# A nanobody against the archaeal ribosomal protein eS4

The surface covered by this nanobody centred on a short loop of small, mostly nonpolar residues between charged helical segments, with a neighbouring helix and strand forming one edge. It belongs to eS4, a protein of the small ribosomal subunit in Archaea. All structures and binding effects here were predicted by computation, and none was measured.

Target sequence: MSRKGENKKAKAISMPRAVHINRKGNFWAVKTKAGPHNKETSVSLGLVLRDYIGVAAVMKEAKHILNHGEVKVNGVVRADHQFPVGLFDTVAIEKQKLFYRVLLDDKGRLVIKQNEKDLKEKVIKVVKKVMTSKGIQATTNDGRTFMGLKANVGDSVKLALPEGKAGEVIEFKEGALAYITKGAHCSELAVVKQIVAASAKKEKLVKLAEGKEEFETIADNVFIIGKGKSVMADVE

Starting nanobody: QVQLVESGGALVQPGGSLRLSCAASGFTVKNAILRWYRQAPGKEREWVAGMNHNPDVTSYEDSVKGRFTISRDDARNTVYLQMNSLKPEDTAVYYCNVFLRRHYWGQGTQVTVSS

In silico complex, binder last:
């Protein structure tokens, strides 16, 4: 019996309760909440270790594990318990053969999904482009910036981990596979069927299909993850 | 109603062996990630050994690797830690741990390695 054959029951047992962080005196800038106004949420790495993964019973233990260089986020060792962890990030504790992808539950709260092996990629979404003195700068949902990236706002980019090099650009267009980040279909995969152009005061709308079911949401709730098939093999 | 009950801790001489048991109730060990921790006097609790829900995926702290073996008996719903070639620095209270939606711990069992 493979681990996939225990899909729903095993997933429910291993999935930690979502934690909503309204953190004073920590990193207010890294605080996130599940809700209609947030595109992305993040949670501190210390909380991931204690409350999501459970490899530490108290924060002092989480700090100890981090200080010994045992934890990688997106393939890079992180020692700061306040380091922000968000959607599609990877977390690995190789000594314990524990490997995770950060995803959302149906209410938009951060959850983790365990994998059998280390993950070598993530997807990021272009959320802003601005002209600078050195050219066009793109900013992505996880705070990275890129100069001269040939991608538009709403497009996604595959990142190779741990290097963080921008790879394949995944255009936000009809036929693309999307991960829904808010609303009634949060955490679901769907194919873009139609993009309704925005007016000056009206959000761009996207019509999507999941099997035979069609639904509509605003473009901000749509995270493109593949041209047809997900570029993250663990997210299907 | 999750419970973990450790047993098997004892006083042993250096080079000796012990087998710790952790009897679980309120959940099935087959589908859980189970860990052994230890805490020596004046020190922080440290991870010792872990077993993934796939029993072939095990891991050990470097200082115990090759000497300690984690295993489980699904029929008895019990997790074991076989400890061989014991050293004085292995002296500690040993805890079984599972994370389901929160951490659950047993009461601990004292292992003392002394001549």
């Amino acid at each position: 019996m493979s681990r996939k054959g225990e899909n729903k029951k095993a997933k429910a047992i291993s999935m930690p309760r979502a934690v909503h962080i309204n953190r004073k005196g920590n990193f207010w800038a890294v605080k996130t909440k599940a809700g209609p106004h947030n595109k992305e949420t993040s949670v501190s790495l210390g909380l991931v270790l204690r409350d999501y993964i459970g490899v530490a019973a108290v924060m002092k233990e989480a700090k100890h594990i981090l200080n010994h260089g045992e934890v990688k986020v997106n393939g890079v060792v992180r020692a700061d318990h306040q380091f922000p962890v968000g959607l599609f990030d990877t977390v690995a504790i190789e000594k314990q053969k524990l490997f995770y992808r950060v995803l959302l539950d149906d209410k938009g709260r951060l959850v983790i999904k365990q994998n059998e092996k280390d993950l070598k990629e993530k997807v990021i979404k272009v959320v802003k482009k601005v002209m600078t003195s050195k050219g066009i700068q793109a900013t992505t949902n996880d705070g990275r910036t890129f100069m001269g990236l040939k991608a538009n706002v709403g497009d996604s980019v595959k990142l190779a981990l741990p290097e963080g090099k921008a790879g394949e650009v995944i255009e936000f267009k009809e036929g693309a596979l999307a991960y829904i980040t808010k609303g009634a279909h949060c955490s679901e995969l769907a194919v873009v069927k139609q993009i309704v152009a925005a007016s000056a005061k009206k959000e761009k709308l996207v019509k999507l299909a999941e099997g035979k079911e069609e639904f509509e949401t605003i473009a901000d709730n749509v995270f493109i993850i593949g041209k047809g098939k997900s570029v993250m093999a663990d997210v299907e | 109603q999750v419970q973990l009950v450790e047993s098997g801790g004892a006083l042993v001489q250096p080079g000796g062996s012990l087998r710790l048991s952790c009897a679980a109730s309120g959940f099935t060990v087959k589908n859980a990630i189970l860990r052994w921790y230890r805490q020596a006097p004046g020190k922080e609790r440290e991870w010792v050994a872990g077993m993934n829900h796939n029993p072939d995926v095990t891991s050990y702290e470097d200082s115990v690797k090759g000497r300690f073996t984690i295993s489980r008996d699904d029929a008895r719903n019990t997790v074991y830690l076989q400890m061989n070639s014991l050293k004085p620095e292995d002296t500690a209270v040993y805890y079984c741990n599972v994370f389901l939606r929160r951490h659950y711990w047993g009461q601990g069992t004292q292992v003392t390695v002394s001549s």

Numbering runs sequentially along each chain, not by an antibody scheme. At the start, the binder's CDR3 placed F99 against target D51, Y52, I53 and G54, with binder H103 alongside. Binder R35 and Y37 met target V55, and binder W105 covered target A57. In CDR2, V57 and S59 rested on target K97 and Q96, while framework E44 and D62 formed salt bridges with target K60 and K95. Each candidate was made from, and compared with, the baseline, meaning the best design so far.

## S to E at position 59, R to W at position 101

For this double variant, the interface was predicted to bind worse. Binder S59 had touched target Q96, whereas R101 in CDR3 had no steady partner. Both mutations made the binder more negative, but no reliable pose emerged to show whether that mattered.

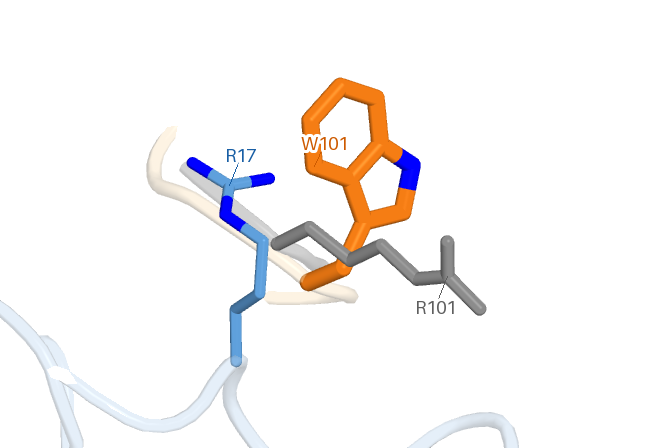
R to W at binder position 101, laid onto the earlier pose, with the old side chain gray, the new one orange and target R17 blue. Only one of the repeated predictions is pictured each time, with dashes for its possible hydrogen bonds; the text counts only contacts that most of the models share.

## S to G at position 59, N to L at position 97

In this variant, the modelled interaction was weakened. Glycine removed the side chain that had met target Q96, and leucine replaced a CDR3 residue with no lasting contact. The candidate could not be placed with confidence, leaving the cause open.

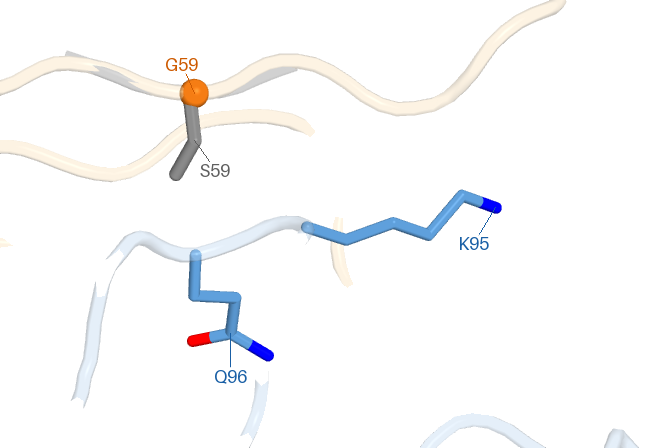
S to G at binder position 59, laid onto the earlier pose near target K95 and Q96.

## R to K at position 35, S to A at position 59

With these mutations, the predicted bond with the target was weaker than in the baseline. Lysine kept the positive charge in CDR1 beside target V55, and alanine removed a hydroxyl beside target Q96. Both were conservative, yet the pose became uncertain.

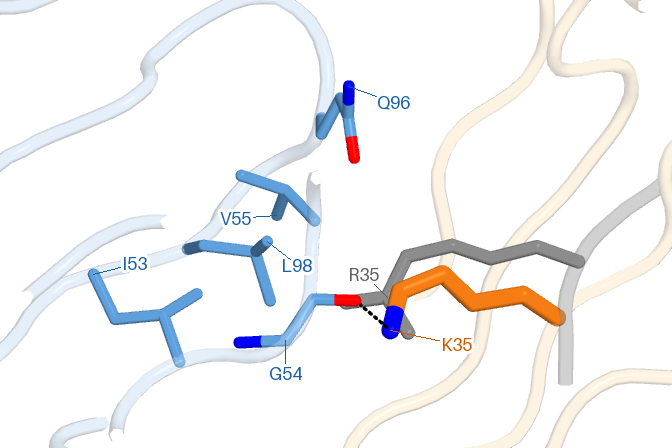
R to K at binder position 35, with target I53, G54, V55, Q96 and L98.

## N to R at position 31, V to Y at position 57, F to Y at position 99

This triple variant was computed to bind worse. Binder N31 in CDR1 had no steady contact, V57 had leaned on target K97, and F99 had covered target D51 through G54. Every replacement added bulk, but without a trustworthy pose, crowding remained only a guess.

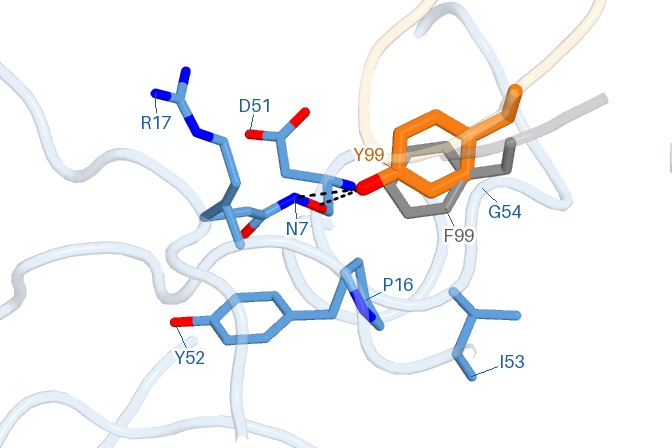
F to Y at binder position 99, with target residues including D51, Y52, I53 and G54.

## H to E at position 103

This single mutation weakened the predicted interaction. Binder H103 had hydrogen-bonded to the backbone of target R50 and A56 and lain against G54 and A57. No dependable pose was found for glutamate, which normally cannot donate a side-chain hydrogen bond and may also have been repelled by target D51.

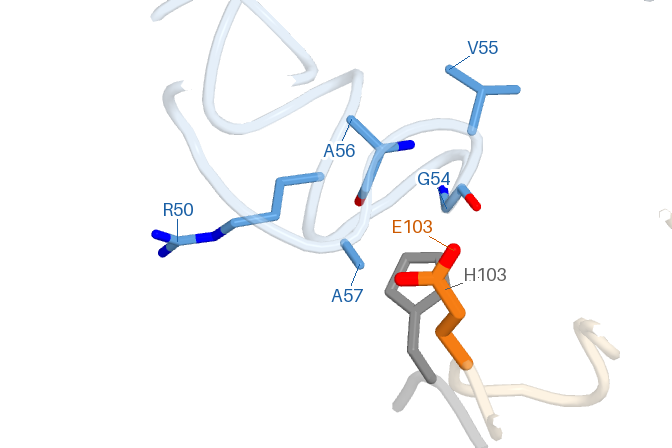
H to E at binder position 103, laid onto the earlier pose beside target R50 and G54 through A57.

## T to V at position 58

In this variant, the modelled bond was about as strong as in the baseline. Neither side chain at this CDR2 position held a contact with the target, which probably explains why trading a hydroxyl for a methyl mattered little. The mutation was not kept.

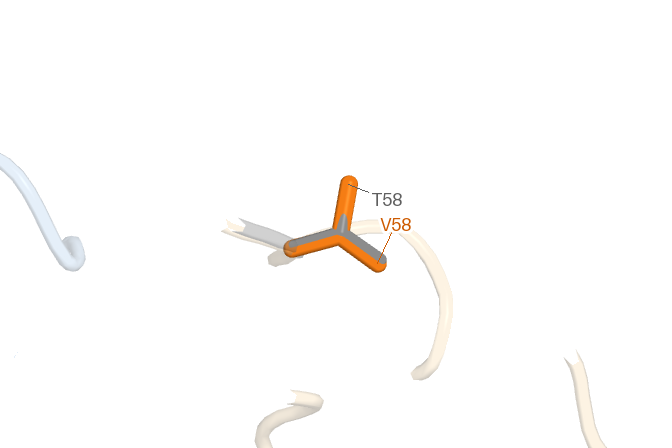
T to V at binder position 58, with the old binder laid onto the new pose and no target residue close enough to draw.

## R to Y at position 35, S to T at position 59, F to H at position 99

For this candidate, the interface was predicted to bind far worse. The mutations altered the partners of target V55, Q96 and the D51 to G54 stretch at once, and no convincing pose remained. Histidine's smaller, more polar ring may have replaced phenylalanine poorly, though its share could not be separated.

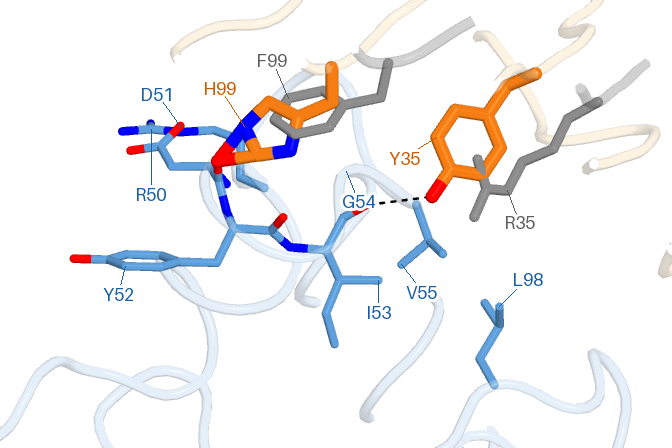
F to H at binder position 99 and R to Y at position 35, with target R50 through V55 and L98.

## F to L at position 99

In this variant, the computed interaction was greatly weakened, and the binder had no reliable placement. Leucine is still hydrophobic, so the result suggested that target D51 through G54 favored the broad, flat face of phenylalanine. The earlier tyrosine and histidine candidates were consistent with a preference for a ring that is also nonpolar.

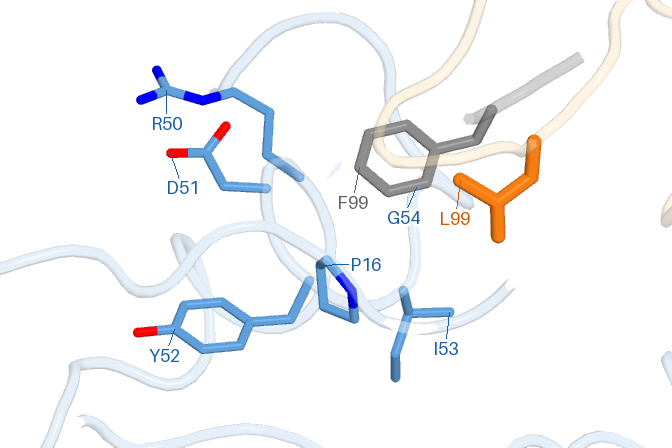
F to L at binder position 99, laid onto the earlier pose with target P16 and R50 through G54.

## R to L at position 35, F to L at position 99

With both leucines, the predicted bond was far weaker than in the baseline, still the starting design. The residues facing target V55 and D51 through G54 both shrank, and the pose was unresolved. Since the mutation at position 99 had been so costly alone, this said little about position 35.

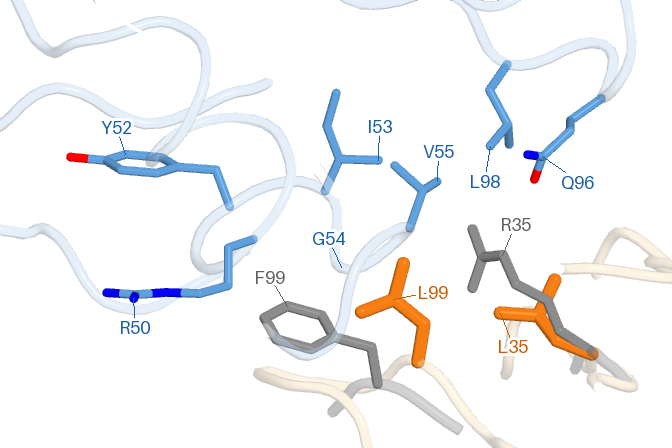
F to L at binder position 99 and R to L at position 35, laid onto the earlier pose with target residues including Y52 through V55.

## R to L at position 35, T to E at position 58

For this variant, the interface was predicted to bind better. Where binder R35 had pressed on target V55, leucine only grazed G54, V55 and A57. Binder position 58 still had no steady contact. The pose shifted: binder Y37 gained packing and a backbone hydrogen bond with target A57, binder W47 met target E61, and binder E44 lost its packing against target K60.

A shorter side chain at position 35 may have let the framework settle against the loop, though neither mutation was tested alone. Both entered the baseline.

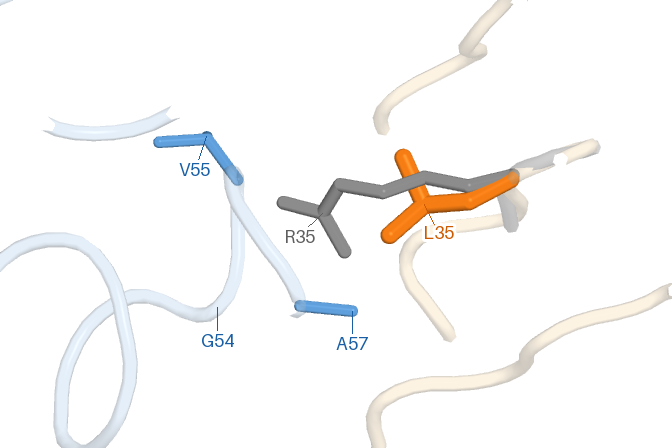
R to L at binder position 35, with the old binder laid onto the new pose beside target G54, V55 and A57.

## N to D at position 31, L to R at position 35, R to G at position 101

In this variant, the modelled interaction was weakened. The restored binder R35 packed against target V55 and hydrogen-bonded to its backbone, while binder position 31 remained unengaged. However, binder R101 had come to rest on target V19 and H20 in the baseline, and glycine gave that up. The pose moved, and binder F99 lost target Y52. These losses plausibly outweighed the new hydrogen bond.

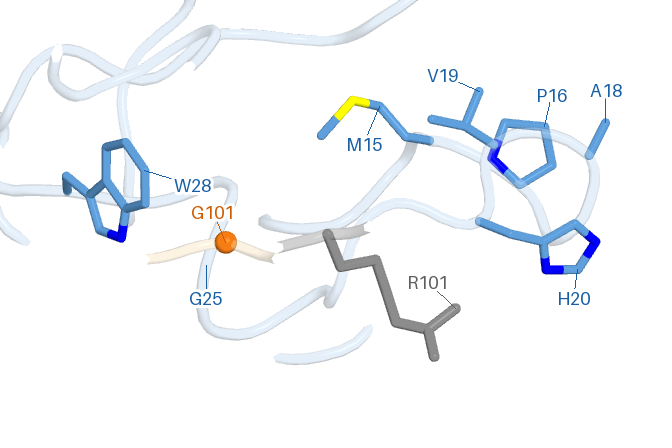
R to G at binder position 101, with target residues including V19 and H20.

## S to I at position 59, N to W at position 97

Here the predicted bond was far weaker than in the baseline, and neither mutation was kept. Binder S59 by then had no steady partner, and binder N97 only brushed target A57. Both replacements were larger and more hydrophobic, but with no credible pose, the contacts did not explain the drop.

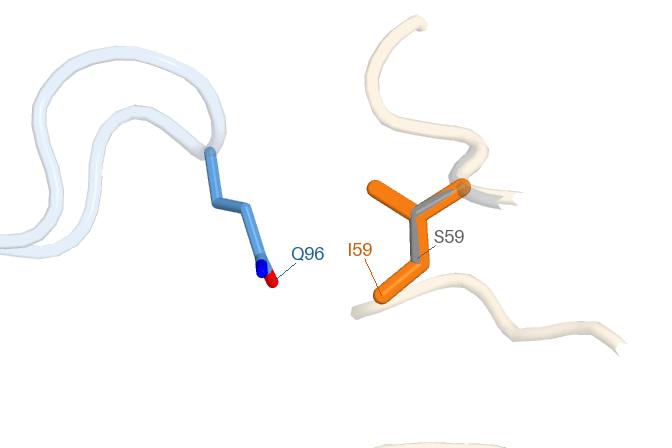
S to I at binder position 59, laid onto the earlier pose beside target Q96.

## I to M at position 33, L to K at position 35, S to I at position 59

This triple variant was computed to bind better. In CDR1, I33 had touched target G54 and V55, whereas methionine spanned target V55 and L98. Binder K35 replaced leucine's glancing contacts with a hydrogen bond to the backbone of target V55 and a salt bridge to target E61. Binder I59 reached target Q96, which serine no longer did. As the pose shifted, binder Y37 gained packing and a hydrogen bond with target E61, while binder N52 lost target L98 and binder R101 lost target H20.

All three mutations were carried forward, with no way to divide the credit. K35 and I59 had each appeared in a poorer candidate, so their value may have depended on the surrounding residues.

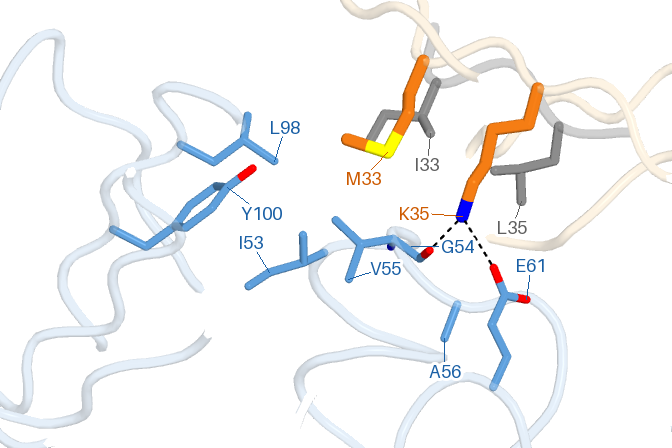
I to M at binder position 33 and L to K at position 35, with target residues including G54, V55, E61 and L98.

## N to W at position 97

In this variant, the predicted interaction was strengthened, and the mutation was kept. Binder N97 had only skimmed target A57, but tryptophan packed against it, probably because alanine's small side chain left room for a broad ring. Binder H103 gained packing with target R50 and a hydrogen bond to target D51, giving up target G54 and the backbone bond to A56. Binder N52 regained target L98, and binder M33 lost target V55.

Binder W97 and I59 had fared very poorly together before M33 and K35 were present, which suggested that those CDR1 mutations produced a pose able to accept the ring.

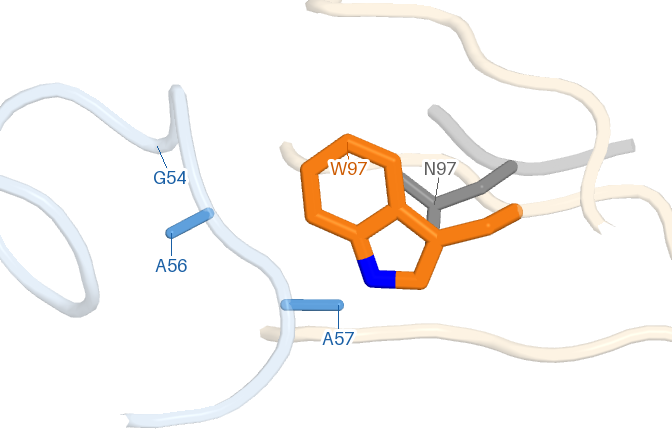
N to W at binder position 97, with target G54, A56 and A57.

## The resulting design

The best design was this last candidate, carrying M33, K35, E58, I59 and W97. It was predicted to bind far better than the start, with moderate confidence in the modelled interface.

Final nanobody: QVQLVESGGALVQPGGSLRLSCAASGFTVKNAMLKWYRQAPGKEREWVAGMNHNPDVEIYEDSVKGRFTISRDDARNTVYLQMNSLKPEDTAVYYCWVFLRRHYWGQGTQVTVSS

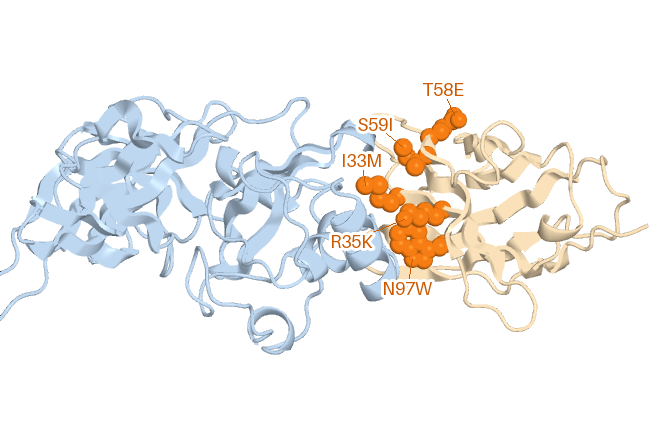
The whole final complex, with the target pale blue, the binder pale orange and the side chains that differ from the start as orange spheres.

## What this target wants from a binder

The predictions favored aromatic cover for the target's central loop and the helix end before it: binder F99 over target D51 through G54, and binder Y37, W97, H103 and W105 around target A57. Polar contacts accompanied this packing, with binder H103 bonding to target D51 and the R50 backbone, binder K35 and Y37 engaging target E61, and binder E44 pairing with target K60. At the edge, the favored design set hydrophobic M33, P55, V57 and I59, together with hydrogen-bonding N52, against target Q96 through L98.

The clearest things to avoid were leucine at binder position 99 and glutamate at position 103, and no candidate that replaced F99 was predicted to improve. Position 58 tolerated the changes tried. Lysine at position 35, isoleucine at position 59 and tryptophan at position 97 were favored only in certain combinations, so the predictions supported keeping them together with M33.